The site on this DUF1488 family protein from Burkholderiaceae posed a mixed chemical problem. An exposed strand edge offered backbone hydrogen bonds, a neighbouring loop and helix presented nonpolar side chains, and both acidic and basic groups lay close by. A binder had to fit all of these without burying polar atoms that lacked partners.

Target sequence: MSYEQTPGTLPIEISHDVRFTLTIDGVEQRFVISREALEDHFGYEVGRIGAAVEAFGRGKVRIFEVAVRKPNIGETDSIVITTFDF

Starting 94-residue minibinder: MKREIEIENLRLIVYEEENSATLYDEVTGEEIELKPGDNVVILMPDDLIVYIELDEDLDIYMSIKRIEEKDPYEYVLVKDSEGFKAAIKDYLLQ

Computed backbone of the complex, before any changes:
């Protein structure tokens, strides 16, 4: 299995969550990781703008490993990663 | 009237007549609606973090930091893609 952050895309914090896109064996898939998952596993600092993206950046390797194991890769809708996926 | 800022393959588009904005990803085709007062934070290459704040009039203020730094650099008004590039350059040269 080969995967990477989809070239040309950037992870984005909006509202409470971080949105990102991976290419997994040539298939683009959008993801959203929840603020709660970032708090529980990657040290998200509650209440500070930008803290979710900071936590995402620290946890990127593990977040990608979890993301590529989610079912239904190749769907149009974003796949949600929750605290329970870790 | 609309204003547009290019950020890598993202387009931040402000529609002044509708008092709204859209963040559009040219690679995926995803659109995210933004409103006055919204904040967007982007993880750029090399672990730079760009903070975007839309004020009441949808003026765009940006700040930048590296992921390991505590506080972002001073917020500046950005009116177009050239202003964005200048803000990044100024941060990197400090």
């Amino acid at each position: 299995m080969s995967y990477e952050q989809t070239p040309g895309t950037l992870p984005i914090e909006i509202s409470h969550d971080v949105r990102f896109t991976l290419t997994i064996d040539g298939v683009e898939q959008r993801f959203v990781i929840s603020r709660e998952a970032l708090e529980d596993h990657f040290g998200y600092e509650v209440g500070r703008i930008g803290a979710a993206v900071e936590a995402f950046g620290r946890g990127k390797v593990r977040i990608f490993e979890v993301a590529v194991r989610k079912p239904n890769i190749g769907e149009t809708d974003s796949i949600v990663i929750t605290t329970f996926d870790f | 009237m609309k204003r547009e800022i290019e950020i890598e393959n993202l387009r931040l588009i402000v529609y002044e007549e509708e008092n709204s904005a859209t963040l559009y990803d040219e690679v995926t085709g995803e659109e995210i609606e933004l409103k006055p007062g919204d904040n967007v934070v982007i993880l750029m290459p090399d672990d730079l973090i760009v903070y975007i704040e839309l004020d009441e009039d949808l003026d765009i203020y940006m700040s930048i930091k590296r992921i390991e730094e505590k506080d972002p650099y001073e917020y500046v008004l950005v009116k177009d893609s050239e202003g964005f590039k200048a803000a990044i350059k100024d941060y990197l040269l400090q």

All structures and effects on binding described here came from computation, not experiment. Each variant was built on and compared with the template, meaning the best design up to that point. Residues belong to the binder unless identified as the target's.

The first variant combined Glu30Trp and Ile32Leu on one strand. Glu30 had formed salt bridges with target Arg19 and Arg30, and Ile32 had rested against target Ile14 and Arg19. The pair was annotated as affinity-preserving in the prediction and was not adopted. Trp30 lay against both arginines and target Val32, while Leu32 kept only target Ile14. Aromatic contact with the arginines may have offset the lost charge pairs.

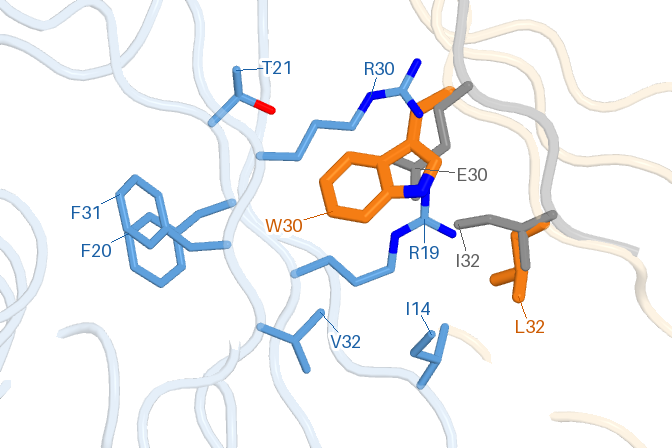
Glu30Trp and Ile32Leu near target Ile14, Arg19, Arg30 and Val32, with old side chains gray, new ones orange and target residues blue. Here and below, any dashes link polar atoms that lie close in one sampled model; the text follows the consensus of the predictions, so the two can differ.

Thr28Tyr and Asp47Gln replaced a loop residue touching target Thr21 and a strand residue grazing target Lys60. Predicted affinity was flagged as sharply down. Tyr28 added contact with target Arg30 and a hydrogen bond to target Glu28, and Gln47 only brushed target Gly57. Elsewhere, Asn9, Leu10 and Leu23 lost contacts with target Gly8, Leu10 and Ile12, respectively, so the bulky ring may have gained its partners by displacing its neighbours.

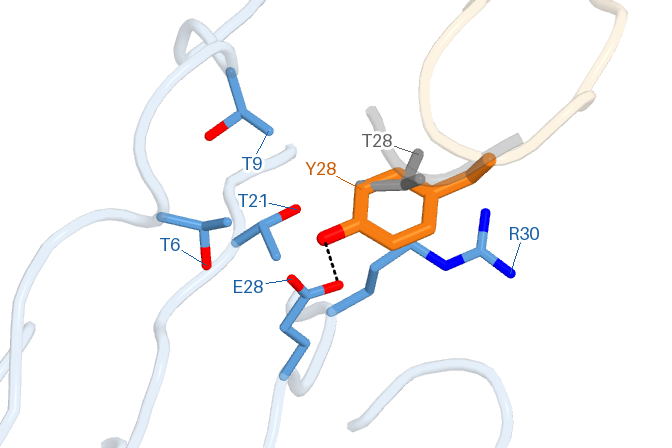
Thr28Tyr beside target Thr21, Glu28 and Arg30.

Leu23Phe, Asn39Phe and Ile42Tyr put aromatic rings at strand positions that had contacted target Ile12, Ile49 and Leu10, respectively. This variant's modelled affinity for the target decreased. Phe39 kept its partner and Tyr42 added target Ile12, but Phe23 made no stable contact and Leu10 came away from target Ile12. The larger side chains may have crowded this nonpolar patch.

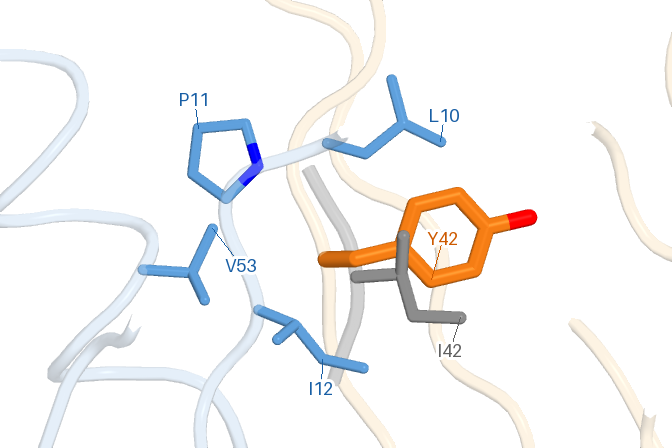
Ile42Tyr with target Leu10, Pro11, Ile12 and Val53.

Glu8Lys reversed a loop charge beside target Leu10. It came with Val41Ala, at a strand position that had shared a backbone hydrogen bond with target Glu13 and touched target Glu13, Gly50 and Val53. The prediction classed the variant as affinity-preserving, and the template stood. Lys8 still met target Leu10, and Ala41 retained the hydrogen bond and target Val53. Position 41 seemed to matter more for its backbone than for its bulk.

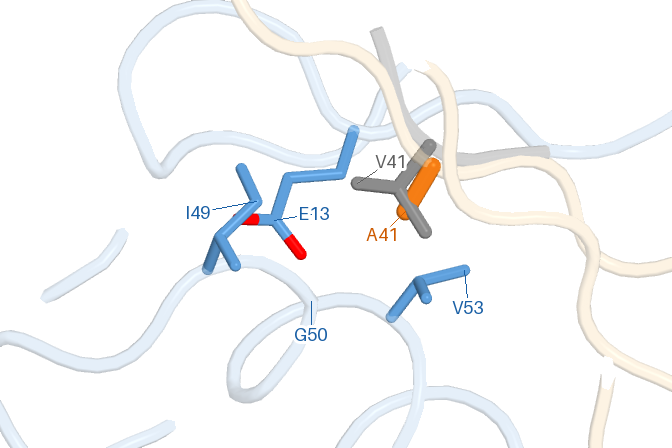
Val41Ala among target Glu13, Ile49, Gly50 and Val53.

Ile67Met and Glu68Gly altered a loop facing the target's helix. Ile67 had leaned on target Glu54 and Gly57, while Glu68 had no lasting contact. The computed affinity was flagged as up, and this variant became the template. Met67 stayed against target Gly57, Gly68 grazed target Glu54, and Asp71 gained a salt bridge with target Arg48, although Tyr51 lost its hydrogen bond to target Glu54. Removing an acid near that glutamate and adding flexibility plausibly let the loop settle, but neither substitution was tested alone.

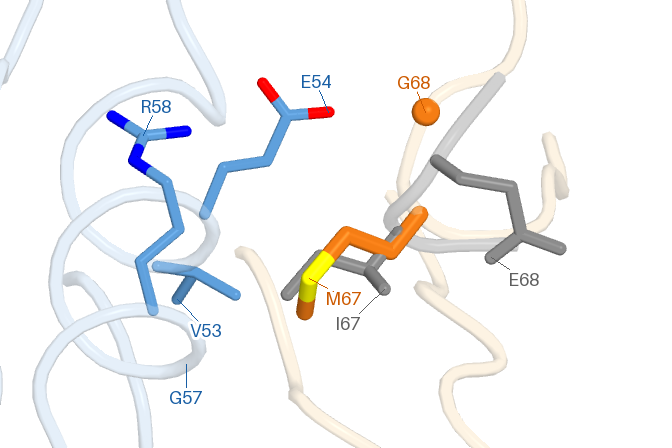
Ile67Met and Glu68Gly opposite target Val53, Glu54, Gly57 and Arg58.

Met44Asp and Lys65His followed, both on strands. Met44 had skimmed target Leu10, and Lys65 had formed a salt bridge with target Glu54 while lying near the like-charged target Arg48. Predicted affinity for the target fell steeply. His65 touched target Ile49 but made no salt bridge, and Asp44 remained marginal to target Leu10. The short, mostly neutral histidine probably could not replace lysine, and an acid beside a nonpolar residue may have added to the cost.

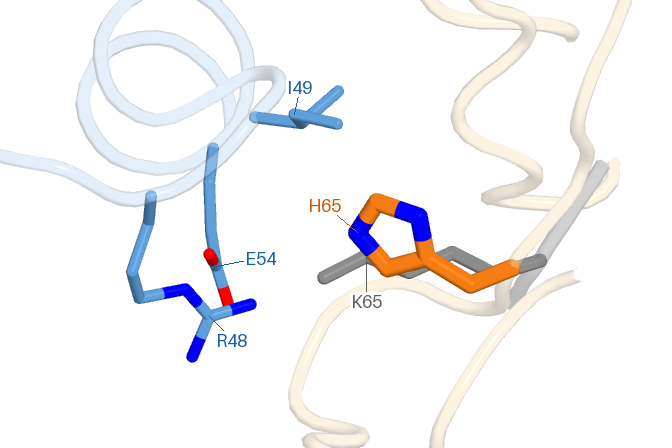
Lys65His near target Arg48, Ile49 and Glu54.

The next variant carried Leu23Ile, Leu43Ile and Asp71Phe. Leu23 had touched target Ile12, and Asp71 had paired with target Arg48. Leu43 had made a backbone hydrogen bond to target Pro11 and nestled against target Pro11, Val53 and Phe56. The combination was annotated as affinity-lowering in the model. Ile43 kept all those contacts, whereas Ile23 lost its partner and Phe71 traded the salt bridge for contact with target Ile49. Positions 23 and 71 were therefore the likelier sources of the loss.

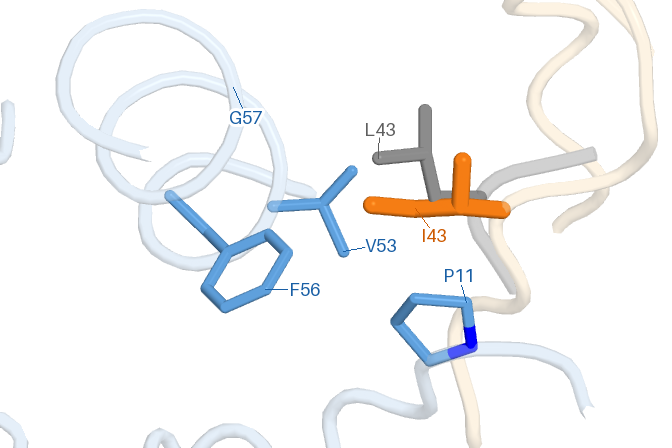
Leu43Ile with target Pro11, Val53, Phe56 and Gly57.

Leu10Tyr, Glu33Val and Val41Ser changed three strands. Leu10 had contacted target Leu10 and Ile12, Glu33 had no regular partner, and Val41 had touched target Glu13, Gly50 and Val53. Predicted affinity came out flat, and the set was not kept. Tyr10 held target Ile12 and hydrogen-bonded to the backbone of target Leu10. Ser41 preserved the backbone bond to target Glu13 but left target Gly50 and Val53, and Val33 stayed clear. Gains and losses appeared to balance.

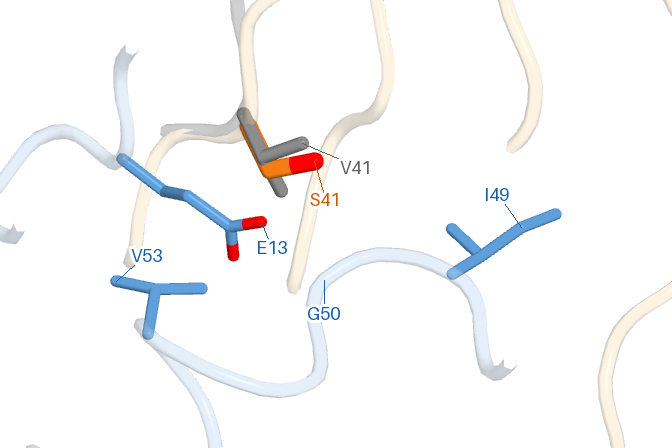
Val41Ser beside target Glu13, Ile49, Gly50 and Val53.

Leu10Tyr and Val41Ser were then combined with Pro45Asp, at a loop position where proline had made only glancing contact with target Leu10. The variant's computed affinity for the target increased, and all three substitutions entered the template. Tyr10 and Asn9 both hydrogen-bonded to the backbone of target Leu10, Val40 and Ile42 reached target Ile12, and Ser41 kept its backbone bond. Asp45 had no consistent contact. Replacing proline may have relaxed the end of the strand, but this variant also lacked the preceding one's Glu33Val, so the credit could not be assigned.

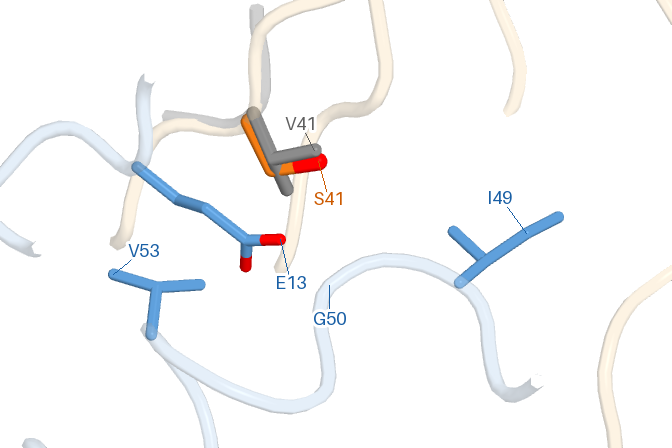
Val41Ser and the surrounding target Glu13, Ile49, Gly50 and Val53.

Lys65Arg was paired with Ala86Lys, a helix position without target contact. In this template, Lys65 bridged to target Glu54, lay against target Ile49 and hydrogen-bonded to its backbone. The variant was classed as affinity-preserving by prediction and was set aside. Arg65 retained both polar interactions, though not the nonpolar contact, and Lys86 stayed off the interface. Either long cation seemed to serve at position 65.

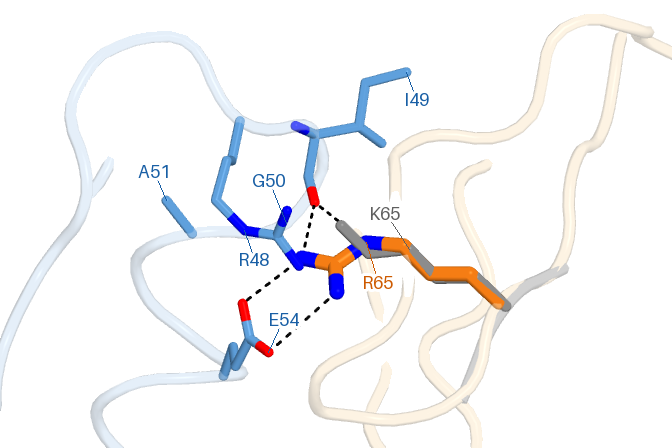
Lys65Arg near target Arg48, Ile49 and Glu54.

Lys65Leu and Asp71Met replaced the residues that had formed salt bridges with target Glu54 and Arg48, respectively, each also bonding to the backbone of target Ile49. Modelled affinity was flagged as down. Leu65 scarcely reached target Ile49, Met71 had no stable partner, and Tyr75 slipped off target Ile49. Nonpolar side chains apparently could not replace this network of charges and hydrogen bonds.

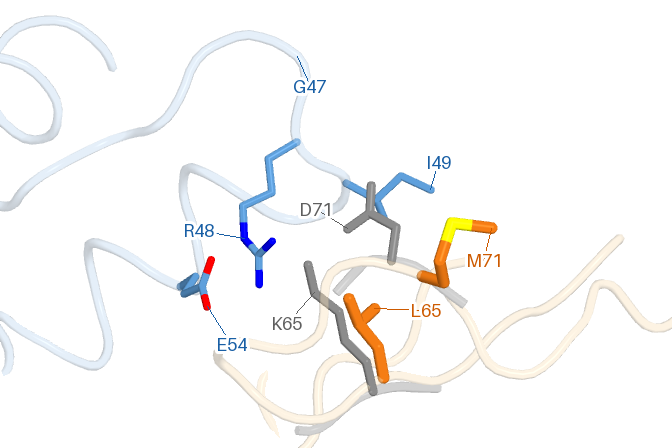
Lys65Leu and Asp71Met with target Gly47, Arg48, Ile49 and Glu54.

Asp25Ser and Met44Phe changed one strand residue with no steady partner and another that had just grazed target Leu10. Predicted affinity for the target was maintained, and the template was unchanged. Ser25 remained uninvolved, while Phe44 settled against target Leu10. Glu8 and Asn9 lost their interactions with that leucine, which may have cancelled the gain.

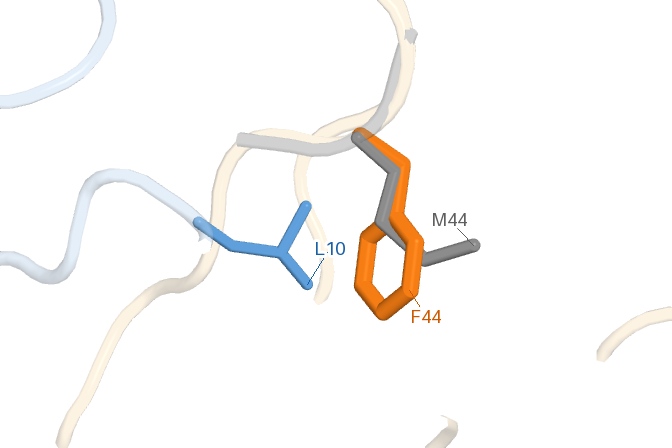
Met44Phe next to target Leu10.

Lys65Arg returned with Gly83Ser, changing the partner of target Glu54 and Ile49 along with a helix residue that had no contact. The computed annotation was affinity-preserving, and neither was carried forward. Arg65 again kept the salt bridge and backbone hydrogen bond, and Ser83 made no contact, supporting the view that arginine could stand in for lysine.

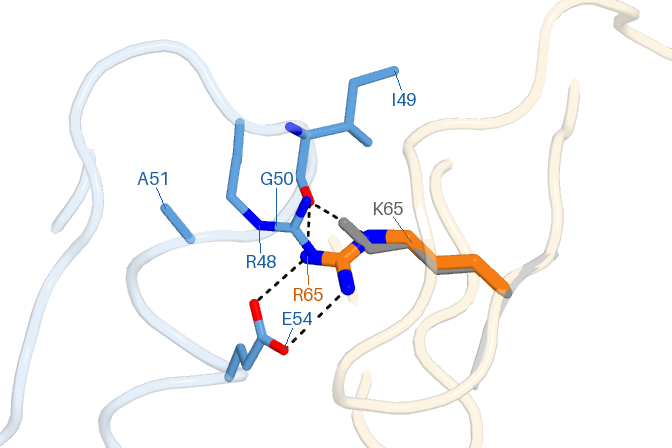
Lys65Arg among target Arg48, Ile49, Gly50, Ala51 and Glu54.

Tyr10Phe removed the hydroxyl from a residue that had touched target Ile12 and bonded to the backbone of target Leu10. Val27Thr added a hydroxyl in a loop lying against target Gly8 and Thr9. Predicted affinity was flagged as flat, leaving the template in place. Phe10 kept target Ile12, but both it and Asn9 lacked bonds to target Leu10. Thr27 gained one to the backbone of target Gly8, so either the tyrosine hydroxyl was dispensable or threonine compensated.

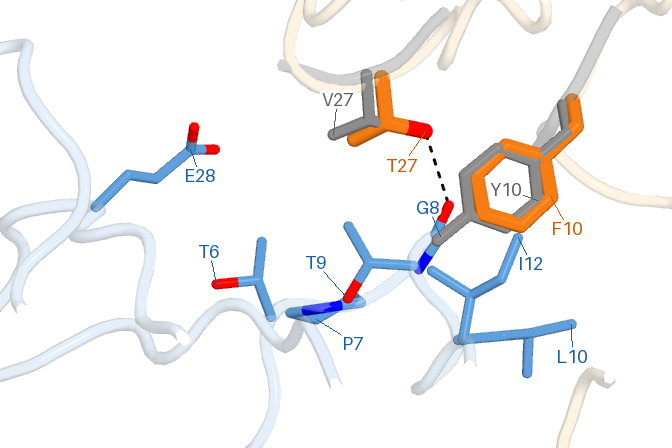
Val27Thr and Tyr10Phe with target Gly8, Thr9, Leu10 and Ile12.

Tyr10Trp, Met44Leu and Tyr75Phe altered residues that had met target Leu10 and Ile12, skimmed target Leu10, and rested on target Ile49, respectively. The variant's modelled affinity decreased. Trp10 kept target Ile12 without the hydrogen bond, Leu44 contacted target Leu10, Phe75 kept its partner, and Met67 left target Arg58. Since Phe10 had also lacked that bond, the contacts did not clearly explain the decline.

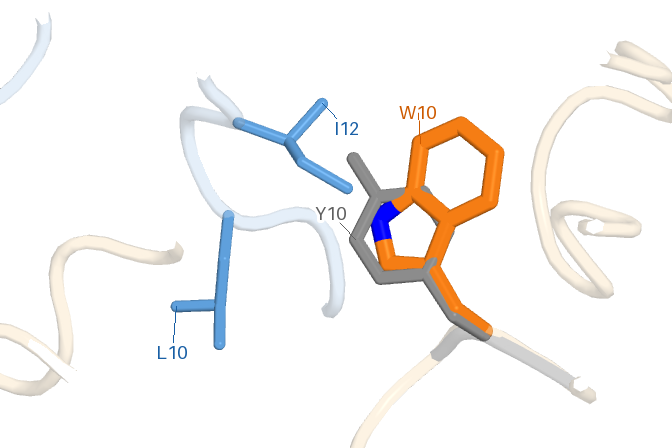
Tyr10Trp beside target Leu10 and Ile12.

Met67Asp and Gly68Ser revisited the loop where Met67 had spanned target Glu54, Gly57 and Arg58, and the Gly68 backbone had bonded to target Glu54. The pair was annotated as affinity-lowering in the prediction. Asp67 touched only target Glu54, Ser68 disengaged, and Asp71 lost its salt bridge with target Arg48 and its bond to target Ile49. An acid facing a glutamate, the loss of glycine's flexibility, or both probably shifted the loop.

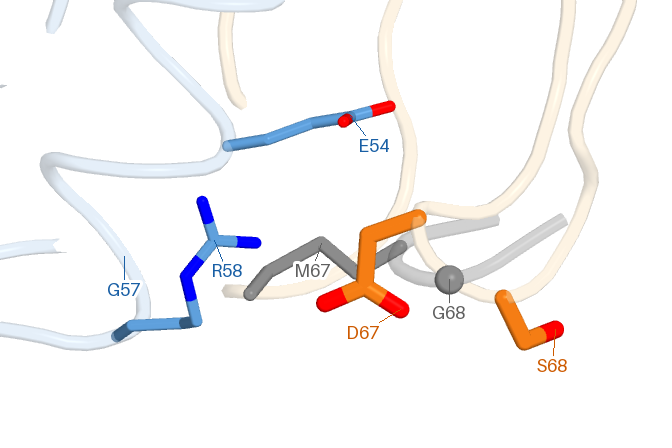
Met67Asp and Gly68Ser opposite target Glu54, Gly57 and Arg58.

Tyr10Arg and Leu43Gln replaced the ring against target Ile12 and the leucine whose backbone had bonded to target Pro11. Computed affinity was flagged as far down. Arg10 abandoned target Ile12 for target Leu10 and the backbone of target Gly8, and Asn9 lost contact with target Gly8 and Thr9. Gln43 kept the backbone bond and pressed against target Pro11 and Val53. Placing polar groups in these nonpolar surroundings was probably costly, although their shares could not be separated.

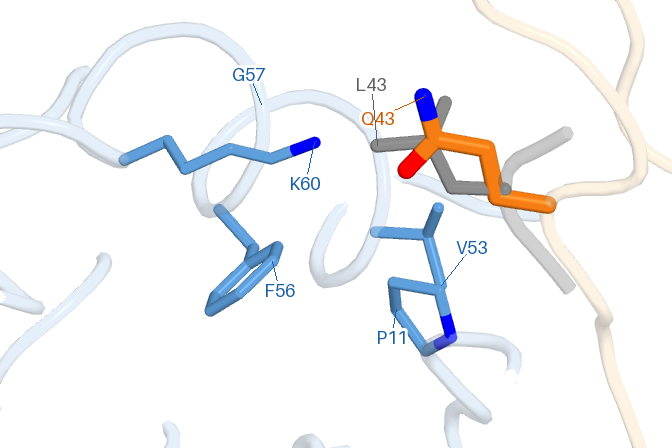
Leu43Gln among target Pro11, Val53, Phe56, Gly57 and Lys60.

The best design overall carried Leu10Tyr, Val41Ser, Pro45Asp, Ile67Met and Glu68Gly. It had a confidently modelled interface and was predicted to bind better than the starting design.

Final sequence: MKREIEIENYRLIVYEEENSATLYDEVTGEEIELKPGDNVSILMDDDLIVYIELDEDLDIYMSIKRMGEKDPYEYVLVKDSEGFKAAIKDYLLQ

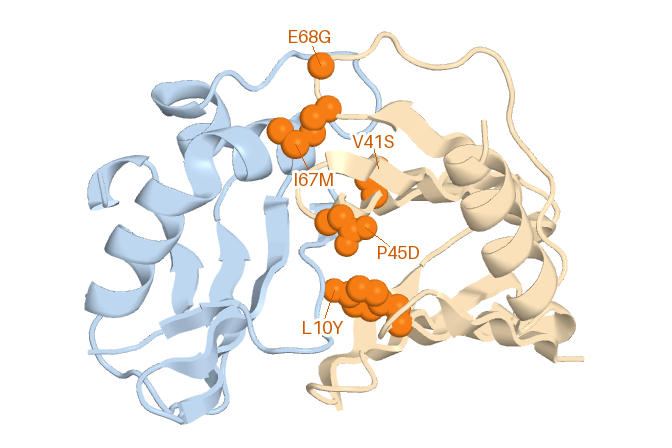
The final complex, with the target pale blue, the binder pale orange and side chains that differ from the start as orange spheres.

For this target, the predictions favored a strand paired through binder positions 41 and 43 with the backbone of target Glu13 and Pro11, with a small side chain sufficient at 41 and leucine retained at 43. They favored nonpolar cover for target Ile12 and Ile14 from positions 10, 32, 40 and 42, with tyrosine or phenylalanine at 10. Near the helix, they favored lysine or arginine at 65 for target Glu54, aspartate at 71 for target Arg48, and methionine followed by glycine at 67 and 68. Position 30 accepted glutamate or tryptophan against the target's arginines.

The patterns to avoid, all inferred from combined substitutions, were uncharged residues at 65 or 71, an acid at 44 or 67, arginine at 10 with glutamine at 43, and added bulk at 28 or crowded around target Ile12.